# Side-chain edits to an antibody Fv against a *Dyella solisilvae* type 1 fimbrial protein

Target sequence: MALDLPGVVRDSLVITSAAIVPRACTTPNVVVRLGKHMQSEFMGEGYTTAAVRFQIDLNNCPAGMTSIAYRIDAATTVLDATQSVVALDGSSSATGVGVQLLDGSGTTSFPLGRAVNFEGYDPHAGGSYSIPLKARYYQTGSSVGVGPANTSMTFTMIYE

Starting Fv: VH: EVKLVESGPELKKPGETVKISCKASGFTYKFDHTNWVKQAPGKGLKWMGWIYTGNSKLTYADDFKGRFAFSLETSASTAYLQINNLKNEDTATYFCARPGDEDDAMEYWGQGTTLTVSS VL: DIVMTQAPATLSVTPGDRVSLSCRASQSIYDKLYWYQQKSHESPRLLLKYASKLESGIPSRFSGSGSGSDFTLTINSVEPEDVGMYYCQNFHDGLWTFGGGTKLEIK

Predicted structure:
């Protein structure tokens, strides 16, 4: 009898803030846990795991700015720009998967490398806000190789 | 502990307006979809659309564009379904439903609001 | 644009029977198929996620199989409490789609 040891794809998505401004919102780093997924779960190229909700906090934003925008950039190769799928990082050993970034509703891919306006900013009062997002594994190969599956992205605030 | 509670039964006449509420409690996450589902007497479940509790994205199923409006009162954790210019075919049970931690399935359901529209 | 088709429309059975309910998608949905039970005068209840993953609290006589476009809900030994409607559902591109339902009744 053969041992049936299913493969395990282990998770993390780390989003780090990268802004150089004289006065800005504080944006803590976010660790997104995409969950444990067995190799047998992956049913072929294009398969996605369930999306995991998370948020980027914008803390103590000052009053008086005209607008706030933000941009998220991949730290790894963009495997599919239309679907916003990025490669795993160099410390990962899983193969055949990437990480997909989605808008907060989970219905559309979140554009990488492009500024997006933050609609909830109150220029009279400032304040603290949240940007809801979702992320999931996206199968890029015909089969998935087991191992750690991590990536990272950079979050940049843009003020006016 | 997690639950959705809808407003009570409604009896209406054609041409009137109804507003059904769905209050969420016990959820550990702030942002998700609230779906509305119609079930006419003796019929199957028909998805009407959703409203996202984040900043205002919504979708109506094709058959529910027009007289139907979704809205939110986020401070009260409450979603609303408004039906204008009621017709006899609007007689149905209306459910609200939300996904669980994984957002592909409707894990939580309200108890349903029965609407009767008759002359 | 996905259409979910359930068959049969009605299934009359004897307690203890093994029964199978069919759900077919108009295109491949991988394992993104969810099964619900709705008893008379109740809200729907989620039975299975991802075609085959049993929800907590659901009896083990329920099981699911299939992937791609053809799916089956199986009740290994039907009990009288299983009477009701059974719906399959898919989520695709922001759209939730239900099948037409299968009514399970006791002879």
């Amino acid at each position: 009898m053969a041992l049936d040891l299913p493969g395990v794809v282990r998770d993390s998505l780390v989003i780090t803030s990268a802004a150089i401004v004289p006065r800005a919102c504080t944006t803590p780093n976010v660790v997104v846990r995409l969950g444990k997924h067995m190799q047998s779960e992956f049913m072929g190229e294009g398969y996605t795991t369930a999306a995991v909700r998370f948020q980027i906090d914008l803390n103590n934003c000052p009053a008086g700015m005209t607008s706030i925008a933000y941009r998220i950039d991949a730290a790894t190769t963009v495997l599919d720009a239309t679907q916003s799928v990025v490669a795993l990082d160099g410390s990962s050993s899983a193969t055949g998967v990437g990480v997909q970034l989605l808008d907060g509703s989970g219905t559309t891919s979140f554009p990488l490398g492009r500024a997006v306006n933050f609609e909830g900013y109150d220029p009279h009062a400032g304040g603290s806000y949240s940007i809801p997002l979702k992320a999931r594994y996206y199968q890029t190969g015909s089969s998935v190789g087991v191992g750690p599956a991590n990536t990272s992205m950079t979050f940049t605030m843009i003020y006016e | 502990e997690v639950k959705l509670v809808e407003s009570g039964p409604e009896l209406k006449k054609p041409g009137e307006t109804v507003k059904i509420s769905c209050k969420a409690s016990g959820f550990t996450y702030k942002f998700d979809h609230t779906n509305w589902v119609k079930q006419a007497p003796g019929k199957g479940l028909k998805w009407m659309g959703w409203i996202y509790t984040g900043n205002s994205k919504l979708t109506y199923a094709d058959d529910f564009k027009g007289r139907f409006a979704f809205s939110l009162e986020t401070s009260a954790s409450t979603a609303y379904l408004q039906i204008n210019n009621l017709k006899n075919e609007d007689t149905a049970t209306y459910f609200c439903a939300r996904p669980g931690d994984e957002d592909d399935a409707m894990e939580y359901w309200g108890q349903g609001t029965t609407l009767t529209v008759s002359s | 644009d996905i259409v979910m088709t359930q068959a049969p429309a009605t299934l009359s059975v004897t307690p203890g029977d093994r029964v199978s309910l069919s759900c077919r998608a108009s295109q491949s949905i991988y394992d993104k198929l969810y099964w619900y039970q709705q008893k008379s005068h109740e809200s729907p209840r989620l039975l299975l996620k991802y075609a085959s993953k049993l929800e907590s609290g659901i009896p083990s006589r329920f099981s699911g199989s299939g992937s791609g476009s053809d799916f089956t809900l199986t009740i290994n030994s039907v009990e009288p409490e299983d009477v009701g409607m059974y719906y399959c559902q898919n989520f695709h591109d922001g759209l939730w789609t239900f099948g037409g339902g299968t009514k399970l009744e006791i002879k």

The site on this fimbrial protein comprises two loop segments, M43 to A51 and D103 to T108, and the strand residues R53, Q55, S130, P132 and K134. The light chain meets the first loop, while the heavy chain covers the second loop and the strands. Antibody residues are labelled heavy or light and numbered sequentially along each chain; unlabelled residues belong to the target. All structures and binding outcomes here are predictions from modelled complexes, not measurements.

## Heavy-chain contacts with the target's R53 and D103

Trial 1 makes the edit heavy D32T in the starting design, which is the initial running best. This CDR-H1 aspartate forms a salt bridge with R53. The modelled interaction is essentially unchanged, and the edit is not kept. Threonine only grazes R53, so the bridge appears dispensable here, perhaps because heavy Y29 and G100 also engage the arginine.

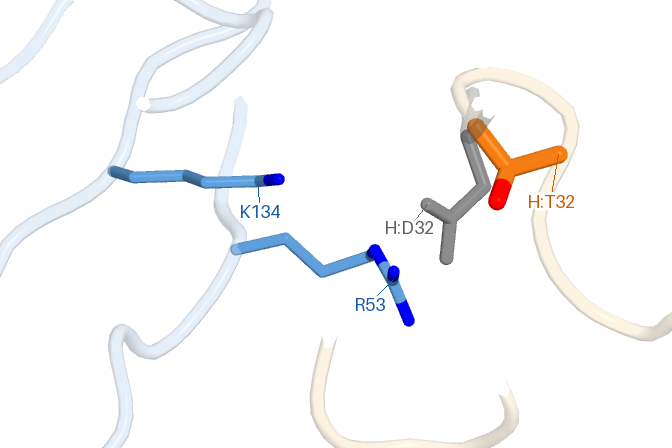
Heavy D32T beside the target's R53 and K134, with the old side chain in gray, the new one in orange and target residues in blue. Here and below, any dashes link polar atoms that lie close in one sampled model; some don't hold up in repeat predictions, and the text doesn't count them.

In trial 2, heavy K57L replaces a CDR-H2 lysine that pairs with the target's D103 and hydrogen-bonds to T107. The result is a predicted loss, so lysine stays. Leucine makes only glancing contact with S105 and T107, and probably offers too little to replace two polar interactions.

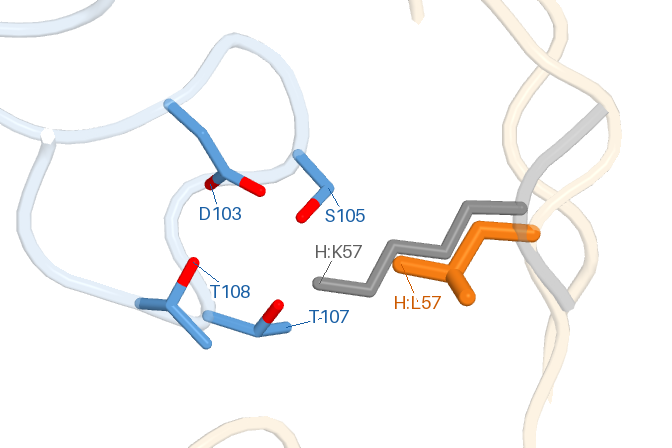
Heavy K57L with the target's D103, S105, T107 and T108.

Trial 3, heavy Y29Q, changes a CDR-H1 tyrosine that rests against R53. Predicted binding holds about level, and the starting design remains the running best. Glutamine still lies against R53 and adds a hydrogen bond to it, suggesting that a neutral amide can stand in for the ring.

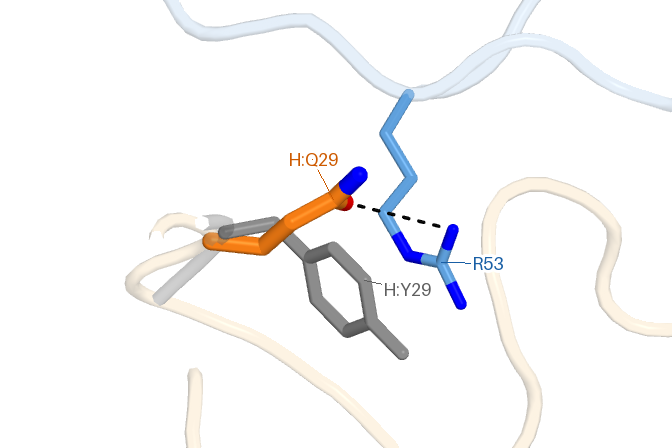
Heavy Y29Q next to the target's R53.

## Aromatic residues in CDR-L1, CDR-H2 and CDR-H1

Light Y30I, in trial 4, alters a CDR-L1 tyrosine that lies across M43, G46 and Y47 and hydrogen-bonds to the backbone of E45. The modelled interaction gets much weaker, and the edit is dropped. The variant cannot be placed on the target with confidence. Isoleucine likely lacks both the broad face to cover this loop and the hydroxyl to bond with it.

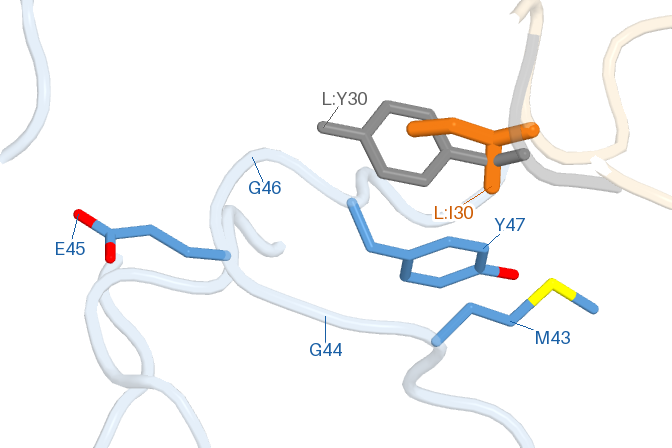
Light Y30I at the target loop from M43 to Y47.

Trial 5 introduces heavy Y52F in CDR-H2, where tyrosine sits against G104 and S105 and hydrogen-bonds to the G104 backbone. This brings a predicted gain and becomes the running best. Phenylalanine gives up the hydrogen bond but keeps both packing contacts and reaches P132, while heavy W50 gains contact with S105. Without its hydroxyl, the ring may settle more snugly between loop and strand.

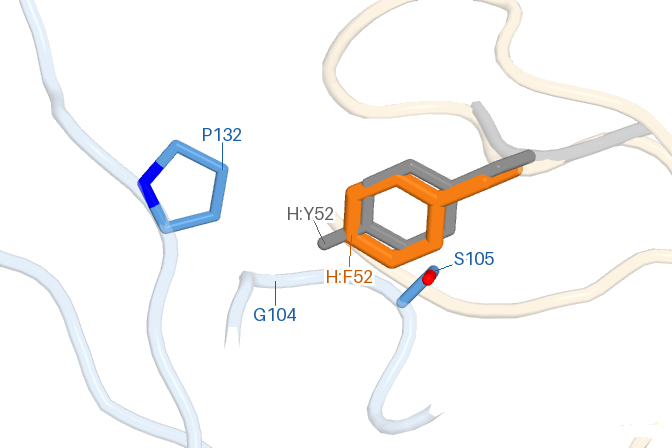
Heavy Y52F among the target's G104, S105 and P132.

Trial 6 adds heavy F31I to that design, replacing a CDR-H1 ring that covers S130 and P132. The modelled interaction weakens, and phenylalanine is retained. Isoleucine touches P132 but no longer S130, so it seems too short to span the patch.

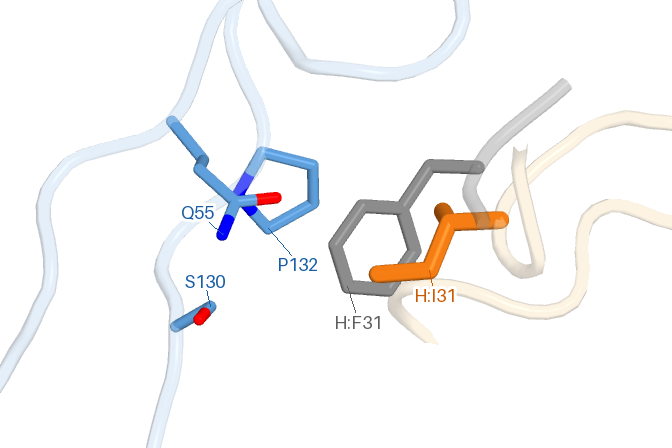
Heavy F31I with the target's Q55, S130 and P132.

Heavy F31N, in trial 7, puts an amide in place of the same ring over S130 and P132. A large predicted loss rules it out. No reliable binding arrangement emerges, plausibly because a small polar side chain supplies neither the ring's reach nor a nonpolar surface for the proline.

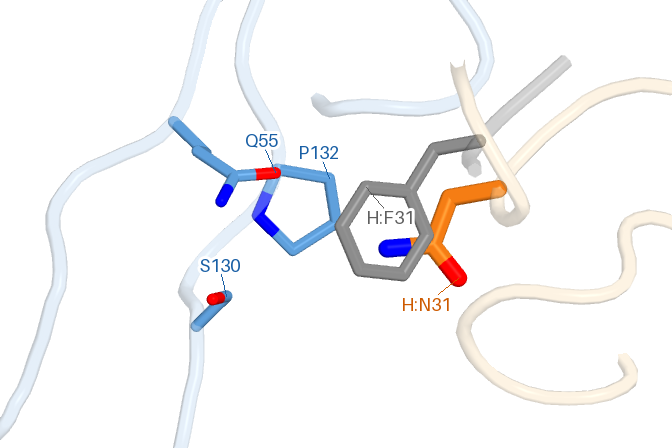
Heavy F31N facing the target's Q55, S130 and P132.

## Positions in CDR-L1, CDR-H3 and CDR-H1

In trial 8, light K32R exchanges a CDR-L1 lysine that hydrogen-bonds to the backbone of T48. The modelled interaction becomes far weaker, and the running best stands. Arginine keeps the positive charge and bonds to the backbones of both T48 and T49, so the contacts do not explain the loss. An extra hydrogen bond is no guarantee of a predicted gain.

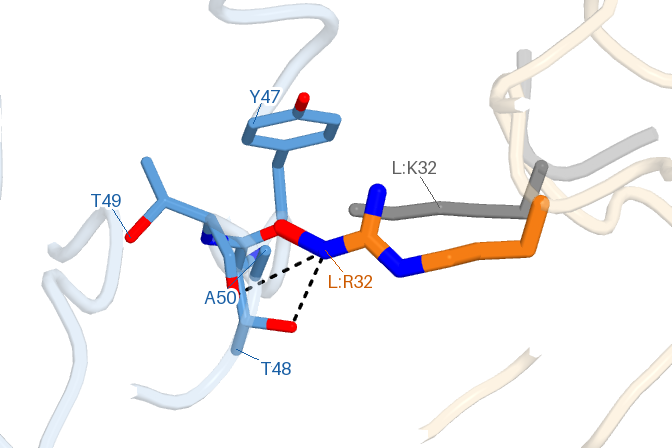
Light K32R alongside the target's Y47, T48, T49 and A50.

Trial 9 tests heavy D103H in CDR-H3. The aspartate forms a salt bridge with K134 in the starting design, but has no stable target contact in the running best. The predicted loss is large, and the edit is discarded. The complex can no longer be modelled confidently, which the running best's contacts do not account for. The acid may help shape CDR-H3, or its charge may complement K134 even without a persistent bridge.

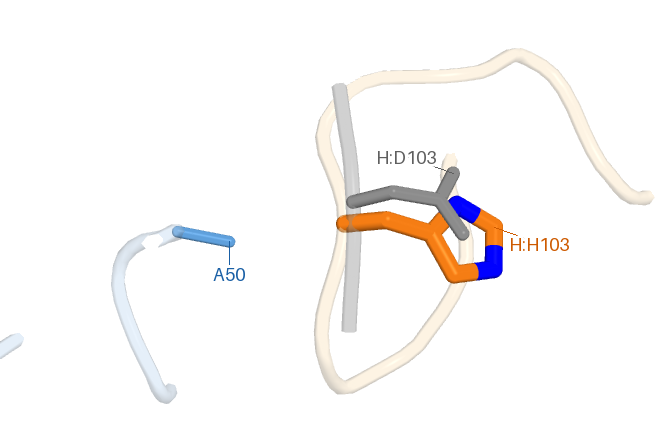
Heavy D103H near the target's A50.

Trial 10, heavy F31L, returns to the ring on S130 and P132. The modelled interaction weakens sharply, leaving the running best unchanged. Leucine yields no dependable placement on the target. Since all three replacements bring predicted losses, this position probably needs a flat aromatic surface as well as hydrophobicity; why leucine fares worse than isoleucine is unclear.

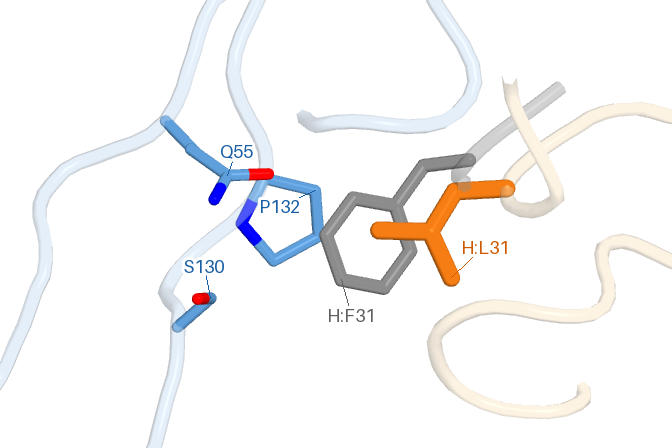
Heavy F31L with the target's Q55, S130 and P132.

Heavy G100Q, in trial 11, adds a side chain to a CDR-H3 glycine whose backbone hydrogen-bonds to R53. A predicted loss follows, so glycine remains. The backbone bond survives, but glutamine adds no contact and may crowd the loop or restrict a conformation that glycine allows.

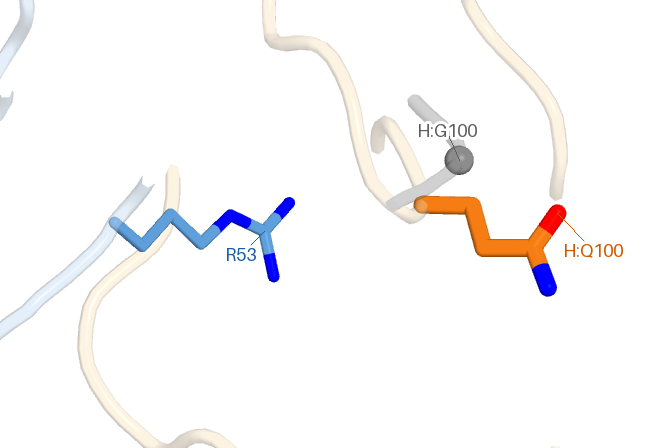
Heavy G100Q beside the target's R53.

## Contacts with the target's R53, G104 and M43

Trial 12, heavy Y29K, revisits the tyrosine lying against R53. The modelled interaction gets much weaker, and the edit is set aside. Lysine finds no lasting contact with the target. Because neutral glutamine is tolerated here, repulsion from the arginine is a likelier cause than removal of the ring.

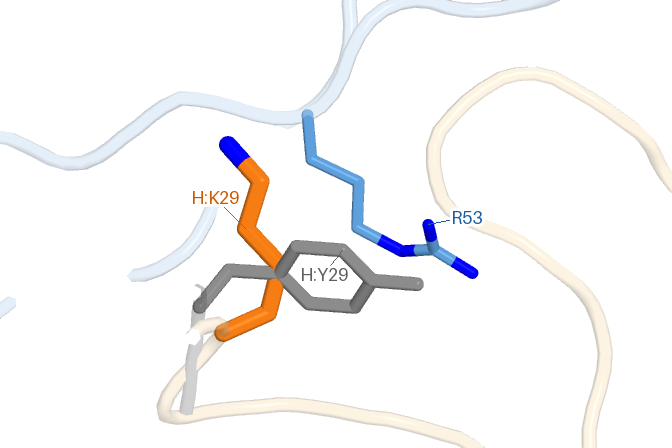
Heavy Y29K next to the target's R53.

In trial 13, heavy F52N replaces the phenylalanine that contacts G104, S105 and P132. The outcome is a large predicted loss, and phenylalanine stays. The variant's position on the target is uncertain. Together with the tyrosine comparison, this suggests that ring packing matters more here than the ability to hydrogen-bond.

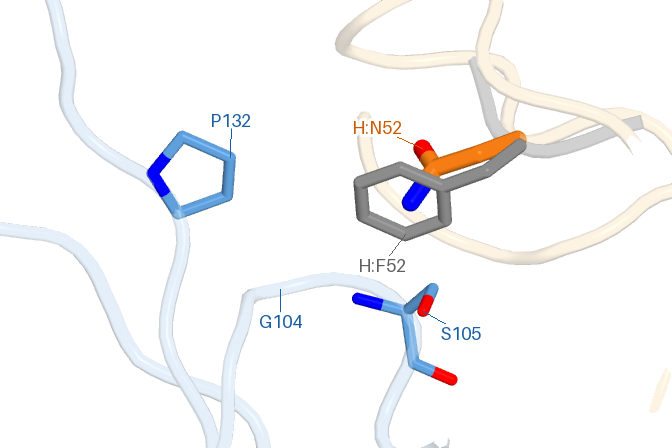
Heavy F52N, laid onto the earlier design's pose, with the target's G104, S105 and P132.

Light D31E, in trial 14, lengthens a CDR-L1 acid that touches M43 in the running best. Predicted binding falls steeply, and the edit is not carried forward. Glutamate contacts and hydrogen-bonds to Y47, but its charge comes close to E41, and light Y30 loses its bond to the E45 backbone. The extra methylene probably both creates repulsion and disturbs the neighbouring tyrosine.

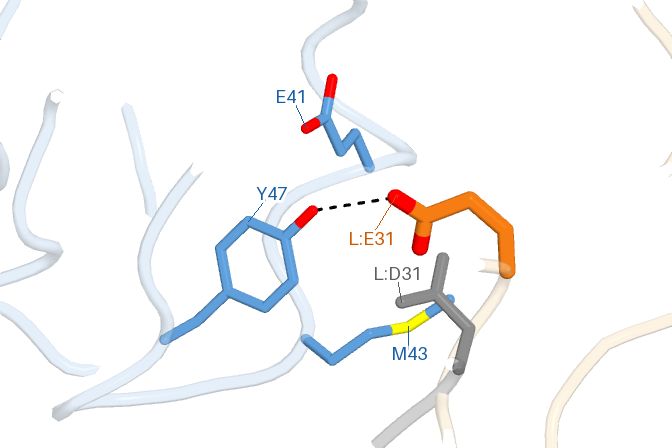
Light D31E with the target's E41, M43 and Y47.

## Heavy-chain contacts with the target's A50 and S105

Trial 15 makes heavy E102I in CDR-H3, where glutamate only brushes A50 in the running best. The modelled interaction gets stronger, and this variant becomes the running best. Isoleucine packs against A50, whose methyl group likely suits a nonpolar neighbour better than an unpaired charge.

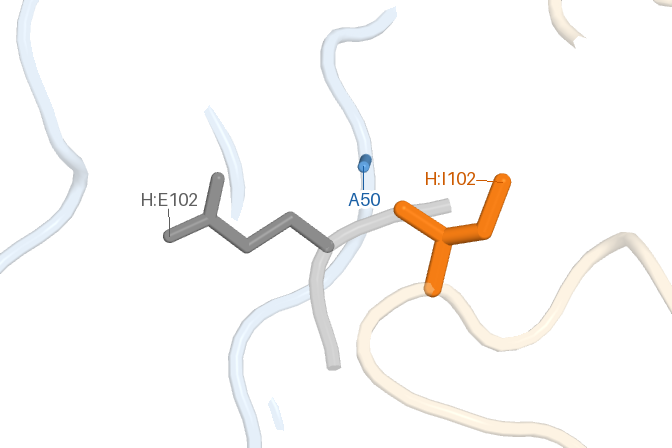
Heavy E102I beside the target's A50.

Trial 16 adds heavy H33L in CDR-H1, replacing a histidine that lies against S105 and hydrogen-bonds to its backbone. The edit gives a predicted gain and is kept. Leucine retains the packing without the hydrogen bond, and neighbouring heavy D32 gains a salt bridge with K134. The benefit may therefore come partly from a local adjustment of the loop.

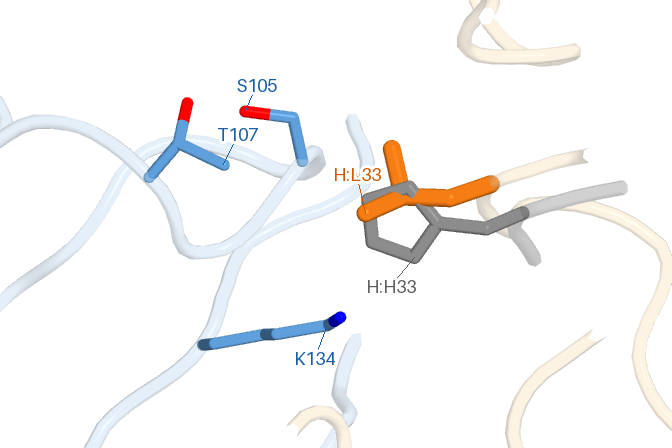
Heavy H33L with the target's S105, T107 and K134.

## The interface as a whole

The best design overall carries heavy H33L/Y52F/E102I and the original light chain. It shows a large predicted gain over the start, and its interface is modelled with confidence. Heavy D32 bridges both R53 and K134, and heavy D103 again pairs with K134. Heavy I102 is no longer among the clear contacts, so its benefit may owe as much to removing the acid as to packing on A50.

Final Fv: VH: EVKLVESGPELKKPGETVKISCKASGFTYKFDLTNWVKQAPGKGLKWMGWIFTGNSKLTYADDFKGRFAFSLETSASTAYLQINNLKNEDTATYFCARPGDIDDAMEYWGQGTTLTVSS VL: DIVMTQAPATLSVTPGDRVSLSCRASQSIYDKLYWYQQKSHESPRLLLKYASKLESGIPSRFSGSGSGSDFTLTINSVEPEDVGMYYCQNFHDGLWTFGGGTKLEIK

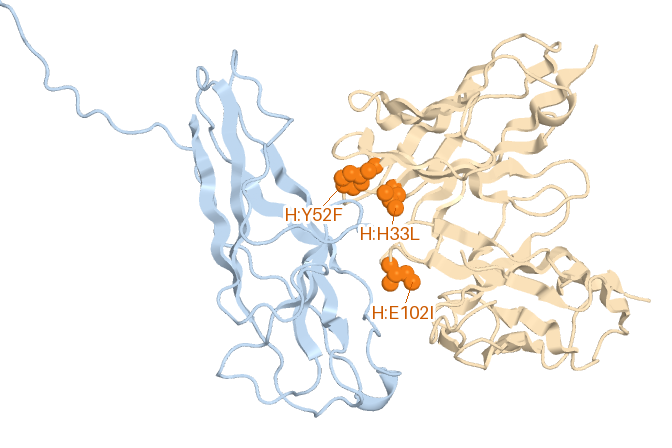
The whole final complex, with the target in pale blue, the binder in pale orange and side chains that differ from the start as orange spheres.

Against this target, the predictions favor an interface carried by three aromatic side chains: tyrosine at light 30 over the M43 to Y47 loop, and phenylalanines at heavy 31 and 52 around P132. They also favor nonpolar residues at heavy 33 and 102, near S105 and A50, and glycine at heavy 100. The preferred charges are lysine at heavy 57, facing the target's D103, lysine at light 32, and aspartate at light 31 and heavy 103. Heavy 32 tolerates threonine and heavy 29 glutamine, at least in the starting design.

The changes to avoid are aliphatic or small polar replacements for the three rings, a positive charge at heavy 29 beside R53, and longer side chains at light 31 and 32, even when they keep the charge and add a hydrogen bond.